User: What surface does this minibinder cover on its target, a cupin 2 conserved barrel domain-containing protein from Actinomycetes?

Target: MSETVTRPINVTRLFTDEAGESHFVEEKLDLNEVNFAPPAPSMFLSAPAEARASVYLLCPDGYFGDFHPAPRRQIMTLLQGELEVGVSDGEKRRFLPGGSVLVEDTSGKGHSTRSIGDSLLIVTQL

Starting binder: MWDELLKLGIDDEDEAEEYKEVIESSDENGYLKSQGYKDIDEFLEVKIKFFKDNPDLFEFILIV

Modelled complex:
């Protein structure tokens, strides 16, 4: 196709600034049209990313992990339950099923995680 | 104990140093205590034993 057709989605990123503080930021990601199999309808993809490993993780009710960075970038996708994720700038966010976060605080003060109820995740290390 | 742990999942010296720094920062910030470890030496001893038996899980050493 000579024209690019895209559909924007929001991606929540968790990152470390130059001072070592972690923050949430919302970024627009344009998914590009891919026509895999005409006459079937097109789909819309991000650029493929390599992944090292992925697991289902059940994080039990009451789990708390205090502040730590992630040694590698990862995607946390919440399927069931609730997670409260805190960043060092003082913001806390409550993720519900269907929520995800690209975790990129690979240095600095890191983030905290608290499970409310049993929380089921897919965690993908990049 | 650091080399023994990190060689279980990391070949590159620069990457291994980055992991060490992350784990040390996690200790300073209270994470290891939140996981029930007495100190970083206990963490290292426990994780060495665990990852010798479960090398395919090393990618998740600081999961969530």
């Amino acid at each position: 196709m000579s024209e690019t057709v895209t559909r924007p989605i929001n991606v929540t990123r968790l990152f470390t600034d130059e001072a070592g503080e972690s923050h949430f930021v919302e970024e627009k990601l344009d998914l590009n049209e891919v026509n895999f199999a005409p006459p079937a309808p097109s789909m819309f993809l991000s650029a493929p990313a390599e992944a090292r490993a992925s697991v289902y993780l059940l994080c039990p009710d009451g789990y708390f992990g205090d502040f730590h960075p992630a040694p590698r970038r990862q995607i946390m996708t919440l399927l069931q339950g609730e997670l409260e994720v805190g960043v060092s700038d003082g913001e806390k966010r409550r993720f519900l099923p269907g929520g995800s976060v690209l975790v990129e605080d690979t240095s600095g003060k890191g983030h905290s995680t608290r499970s409310i109820g049993d929380s089921l995740l897919i965690v993908t290390q990049l | 104990m650091w080399d023994e742990l990190l060689k279980l999942g990391i070949d590159d010296e620069d990457e291994a140093e980055e992991y060490k720094e992350v784990i040390e920062s996690s200790d300073e910030n209270g994470y290891l205590k939140s996981q029930g470890y007495k100190d970083i030496d206990e963490f290292l001893e426990v994780k060495i034993k665990f990852f010798k038996d479960n090398p395919d899980l090393f990618e998740f050493i600081l999961i969530v």

Expert: It covers a stretch of the target from Tyr63 to Arg72, mostly loop, and a neighboring patch of strands that includes Val55, Leu57 and Val123. The binder's second and third helices lie along the loop, while its C-terminal tail reaches the strands. All structures and changes in binding here are predictions, not measurements. Each mutant is compared with its parent, the best design up to that point.

User: The binder ends in Val64, which packs against the target's Leu57, Tyr63 and Met76 and hydrogen-bonds through its backbone to His68, His111 and Thr113. What does V64Y do?

Expert: Computed binding goes down sharply, and the mutant has no reliable pose. The pocket probably suits a compact hydrophobic group and cannot hold a tyrosine ring.

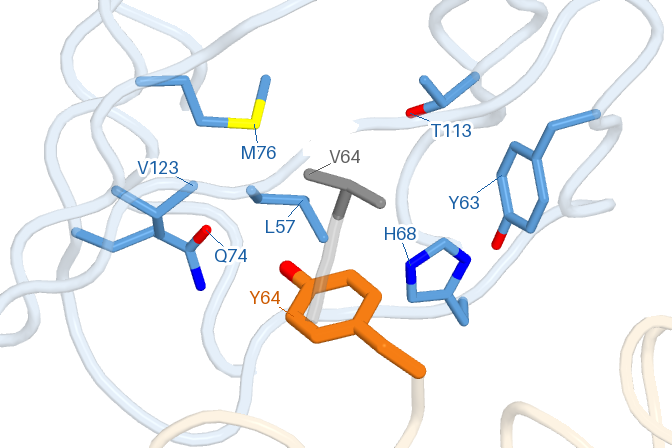
V64Y laid onto the parent's pose, with the old side chain gray, the new one orange and target residues, including Leu57, Tyr63 and Met76, blue. The close-ups each come from a single predicted structure, whose polar contacts are dashed; a bond that most other predictions lack is treated as absent in the text.

User: Tyr31, in the binder's third helix, rests on the target's Gly65, Asp66 and His68. How does Y31K fare?

Expert: It scores far below the parent, with no trustworthy placement on the target. Lysine could in principle pair with Asp66, but a flexible chain is probably a poor substitute for a flat ring against this loop.

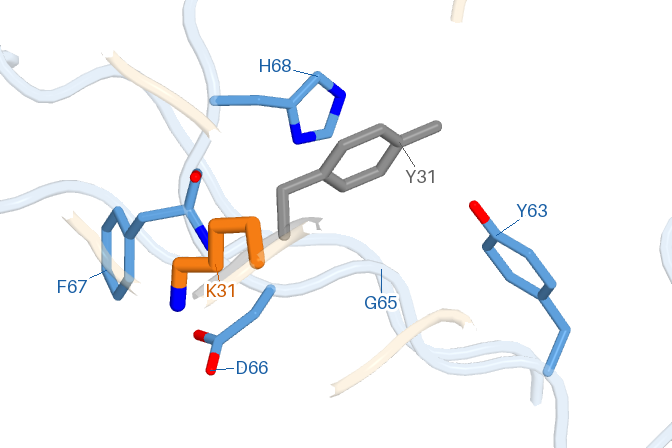
Y31K laid onto the parent's pose beside the target's Gly65, Asp66 and His68.

User: In the binder's tail, Glu59 packs and forms a salt bridge with the target's Arg52, and its backbone hydrogen-bonds to Gln125. What about E59Y?

Expert: This mutation is predicted to strengthen binding and is carried forward. Tyr59 keeps the backbone bond and packs on the target's Arg72. Further along the tail, Ile61, Leu62 and Ile63 gain contacts with the target's Pro71, His68 and Gln74, respectively, while the binder's Tyr19 leaves Pro71 and Arg72. A better-seated tail may outweigh the lost salt bridge.

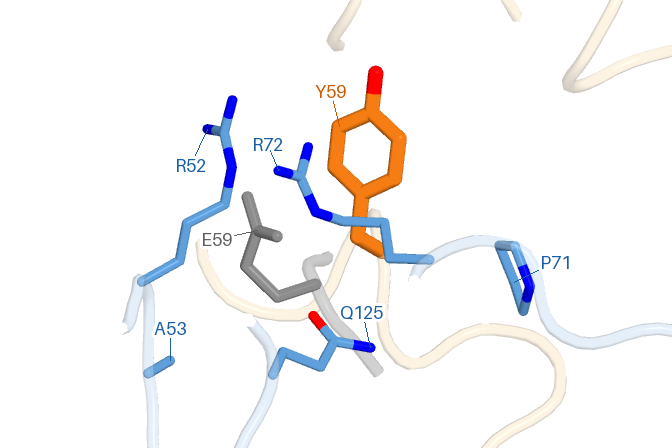
E59Y with the target's Arg52, Arg72 and Gln125.

User: Asn29, in the binder's second helix, touches the target's Phe67 and hydrogen-bonds to the backbone of Lys109. What happens with N29W?

Expert: The mutant scores far below the parent and cannot be docked with confidence. Tryptophan is probably too bulky for this spot beside Phe67.

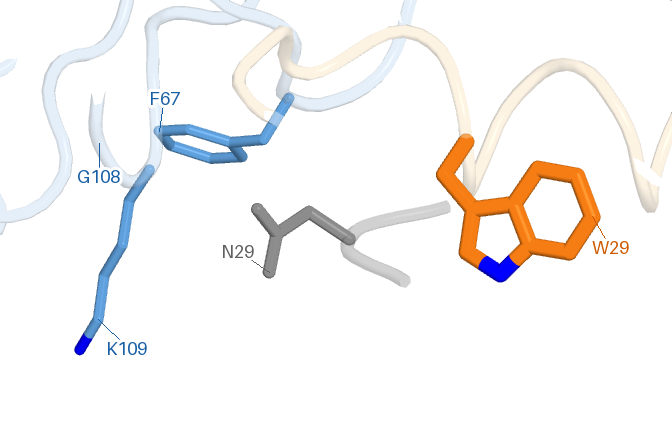
N29W laid onto the parent's pose near the target's Phe67, Gly108 and Lys109.

User: In the same helix, Ser26 packs on the target's His68. And S26A?

Expert: Computed binding goes up, so Ala26 joins Tyr59 in the parent. It still packs on His68, and the contacts alone don't explain the gain. Alanine favors helices more than serine does, which may steady this segment.

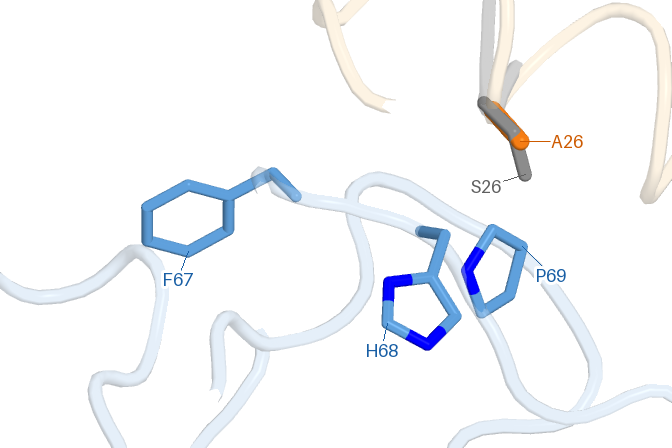
S26A with the target's Phe67, His68 and Pro69.

User: Leu32, in the binder's third helix, has no stable contact with the target. Does L32F matter?

Expert: It is predicted to weaken binding greatly. Phe32 makes no lasting contact either, so the cause may lie within the binder, where a ring could disturb helix packing.

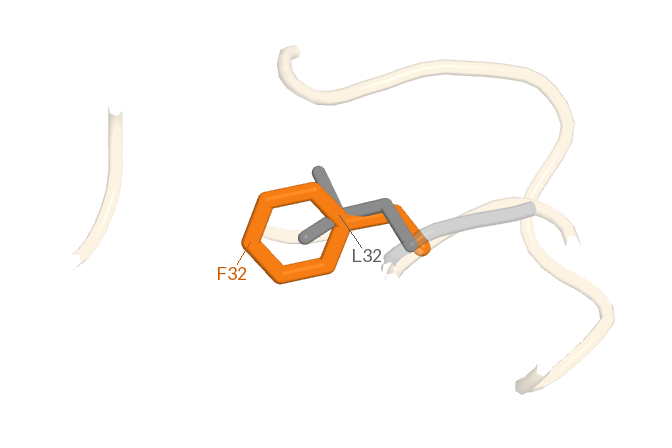
L32F, with no target residue close enough to draw.

User: The binder's Ser34 sits against the target's Phe64 and Asp66 and hydrogen-bonds to the Asp66 backbone. What comes of S34F?

Expert: Computed binding falls steeply, and no dependable pose emerges. Phenylalanine has no hydroxyl for that bond and likely crowds the loop.

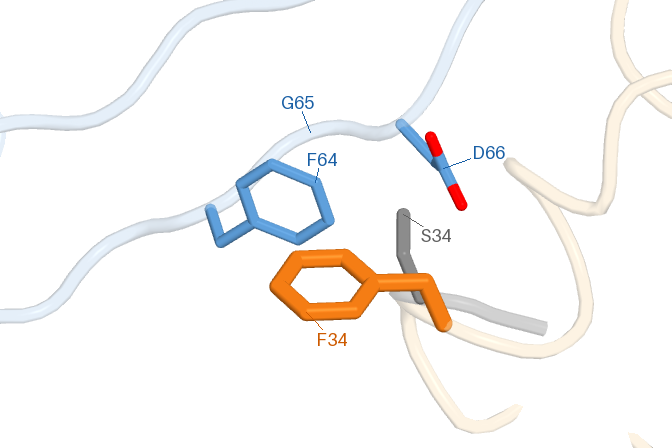
S34F laid onto the parent's pose beside the target's Phe64, Gly65 and Asp66.

User: In the current parent, the binder's Tyr59 packs on the target's Arg52 and keeps its backbone bond to Gln125. What if Y59E restores the glutamate?

Expert: That scores far below the parent. Glu59 makes no steady contact, and the tail shifts: its Leu62 moves from the target's Pro71 to Val123, and its Ile63 loses Leu57 and Val123. An acid here seems to seat the tail poorly, despite the target's nearby arginines.

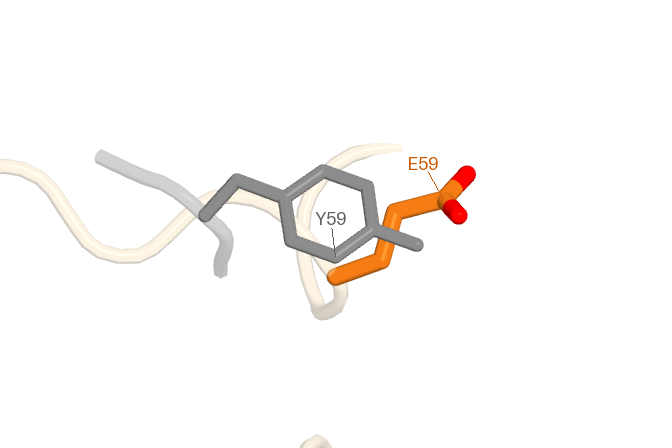
Y59E, with the parent binder laid onto the mutant's pose and no target residue close enough to draw.

User: Leu62 in the tail packs on the target's His68 and Pro71. How does L62Y compare?

Expert: It is predicted to weaken binding. Tyr62 keeps both contacts and adds a hydrogen bond to the backbone of the target's Pro69, so the contacts don't account for the loss. Leucine's shape may simply fit better.

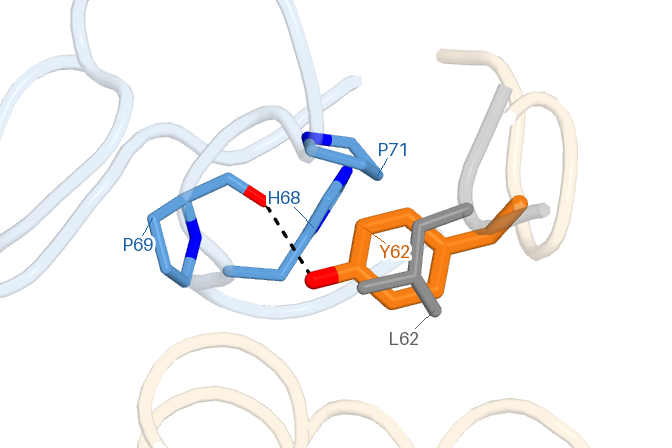
L62Y with the target's His68, Pro69 and Pro71.

User: Back at the binder's Asn29, which touches the target's Phe67 and bonds to the Lys109 backbone, what does N29G do?

Expert: The mutant scores above the parent and replaces it. Gly29 forms a backbone-to-backbone hydrogen bond with Phe67, although the Lys109 bond goes, as does one from the binder's Ser25 to the target's Gly108. Having no side chain probably lets the backbone approach closely, which also fits the result with tryptophan.

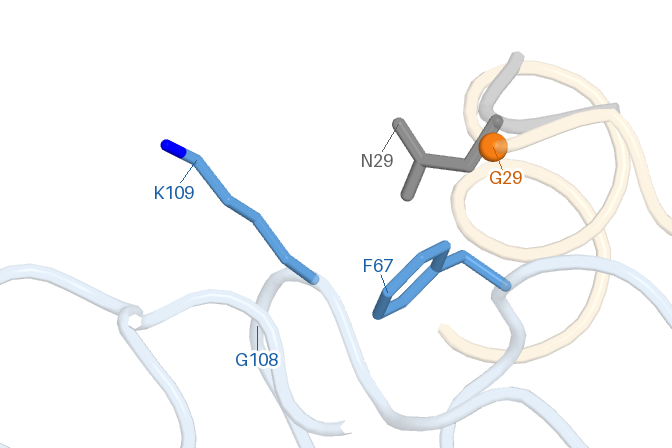
N29G with the target's Phe67, Gly108 and Lys109.

User: The binder's Leu32 still has no steady target contact. What does L32F do with Gly29 present?

Expert: Again computed binding goes down sharply, with Phe32 making no stable contact. The repeat supports a role for leucine in the binder's own structure.

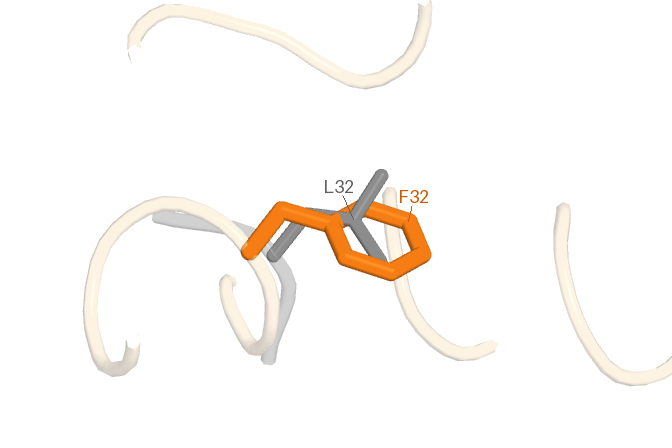
L32F in the Gly29 background, with no target residue near enough to show.

User: Tyr37, in a binder loop, also makes no lasting contact with the target. What about Y37F?

Expert: It scores about level with the parent, which is retained. Phe37 stays off the interface, and the hydroxyl appears dispensable.

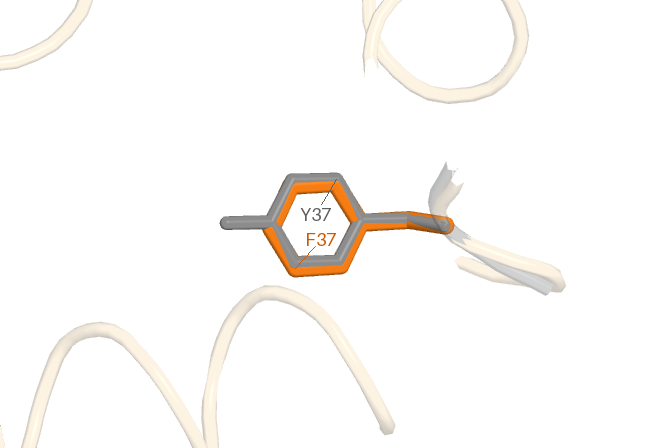
Y37F, with no target residue within drawing range.

User: And K7S, where Lys7 in the binder's first helix has no steady hold on the target?

Expert: Computed binding is essentially unchanged, so Lys7 stays. Ser7 doesn't engage the target either, suggesting that this charge contributes little.

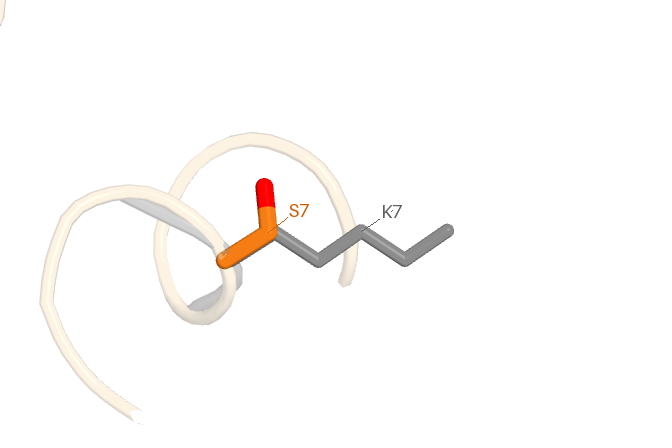
K7S, with no target residue close enough to appear.

User: Glu15, in the binder's second helix, starts out in a salt bridge with the target's Arg72 but now only grazes it. What follows from E15D?

Expert: The mutant scores much like the parent and isn't carried forward. The shorter Asp15 has no steady contact, but there was probably little left to lose.

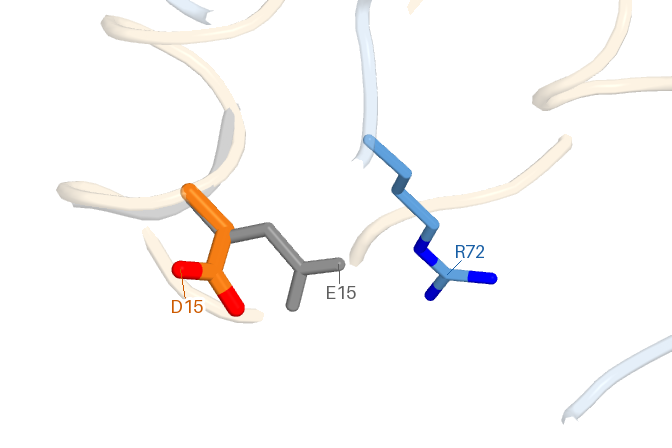
E15D with the target's Arg72.

User: The binder's Tyr59 now lies on the target's Arg72, with its backbone bonded to Gln125. How does Y59L do?

Expert: It is predicted neither to strengthen nor to weaken binding appreciably, and Tyr59 remains. Leu59 packs on the target's Arg52 without the Gln125 bond, and a few other contacts come and go. A ring is evidently not required: what tyrosine and leucine share, unlike glutamate, is uncharged, largely hydrophobic bulk.

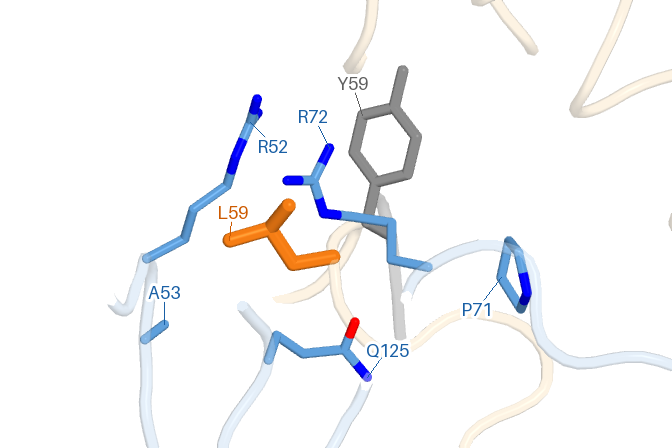
Y59L with the target's Arg52, Arg72 and Gln125.

User: What about S34Q, given that the binder's Ser34 packs on the target's Phe64 and Asp66 and bonds to the latter's backbone?

Expert: Computed binding drops a long way. Gln34 hydrogen-bonds to the backbones of both residues and also touches the target's Gly65. However, the binder's Gly29 loses its bond to Phe67, and its Gln35 loses hold of the target's Tyr63. The longer side chain may push its neighbors off the loop.

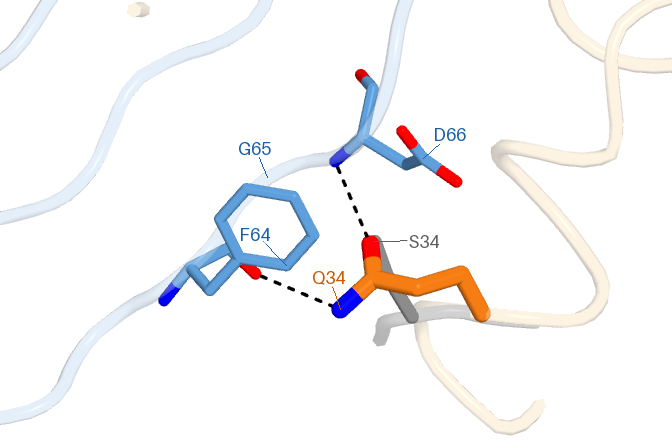
S34Q with the target's Phe64, Gly65 and Asp66.

User: And S34N, which puts a shorter amide in place of that serine against Phe64 and Asp66?

Expert: It scores below the parent, though less drastically. Asn34 bonds to the same two backbones, and the binder's Gly29 and Gln35 lose the same contacts. With phenylalanine and glutamine, this suggests that the site has little room for anything larger than serine.

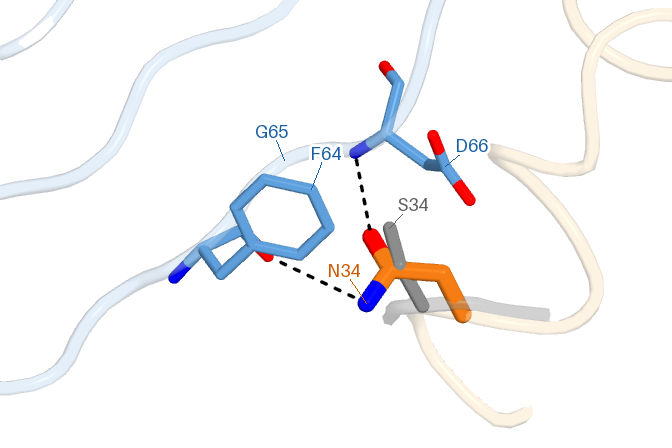
S34N beside the target's Phe64, Gly65 and Asp66.

User: The binder's Leu62 still rests on the target's His68 and Pro71. What is the effect of L62V?

Expert: It is predicted to weaken binding substantially. Val62 packs on the target's Val123 instead, and the tail rearranges, with its Ile63 reaching His68 and its Tyr59 losing Arg72 and Gln125. Valine may be too short to hold leucine's place, while tyrosine reaches it but seems to fit less well.

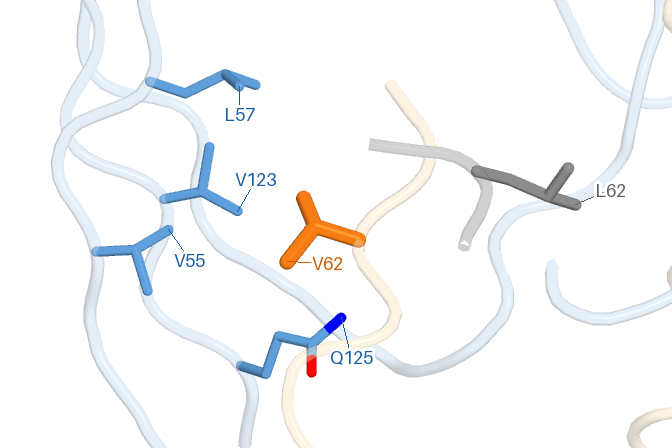
L62V, with the parent binder laid onto the mutant's pose, near the target's Val55, Leu57, Val123 and Gln125.

User: Which design comes out best overall?

Expert: The one carrying S26A, N29G and E59Y. It scores far above the starting binder, and its interface is predicted with confidence.

Final binder: MWDELLKLGIDDEDEAEEYKEVIESADEGGYLKSQGYKDIDEFLEVKIKFFKDNPDLFYFILIV

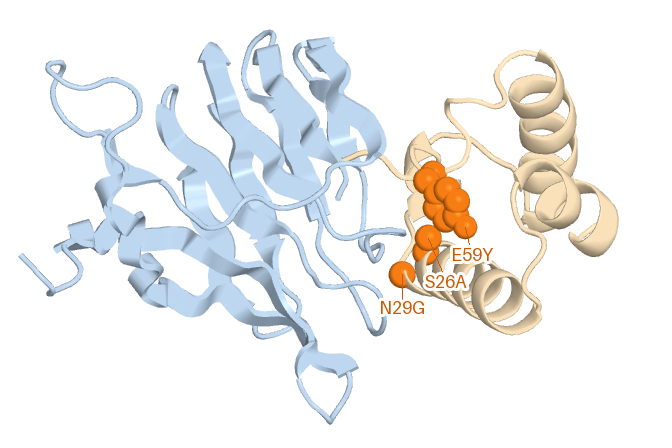
The final complex, with the target pale blue, the binder pale orange and the side chains changed by S26A, N29G and E59Y as orange spheres.

User: So what does this target want from a binder?

Expert: The predictions favor a hydrophobic tail, with tyrosine or leucine at binder position 59, leucine at 62 against the target's His68 and Pro71, and a compact valine at 64 against Leu57, Tyr63 and Met76. The binder's Phe60, Ile61 and Ile63 also pack on the target, though no mutation tests them.

Along the target's loop, they favor small residues on the binder: alanine at 26, glycine at 29 and serine at 34. Beside these, the binder's Tyr31 lies against Gly65, Asp66 and His68, and its untested Gln35 bonds to the target's Tyr63.

On the binder, the predictions argue against glutamate at 59, lysine at 31, tyrosine or valine at 62, and extra bulk at 29, 32, 34 or 64. An added hydrogen bond is a poor trade in these models when it costs neighboring residues their contacts.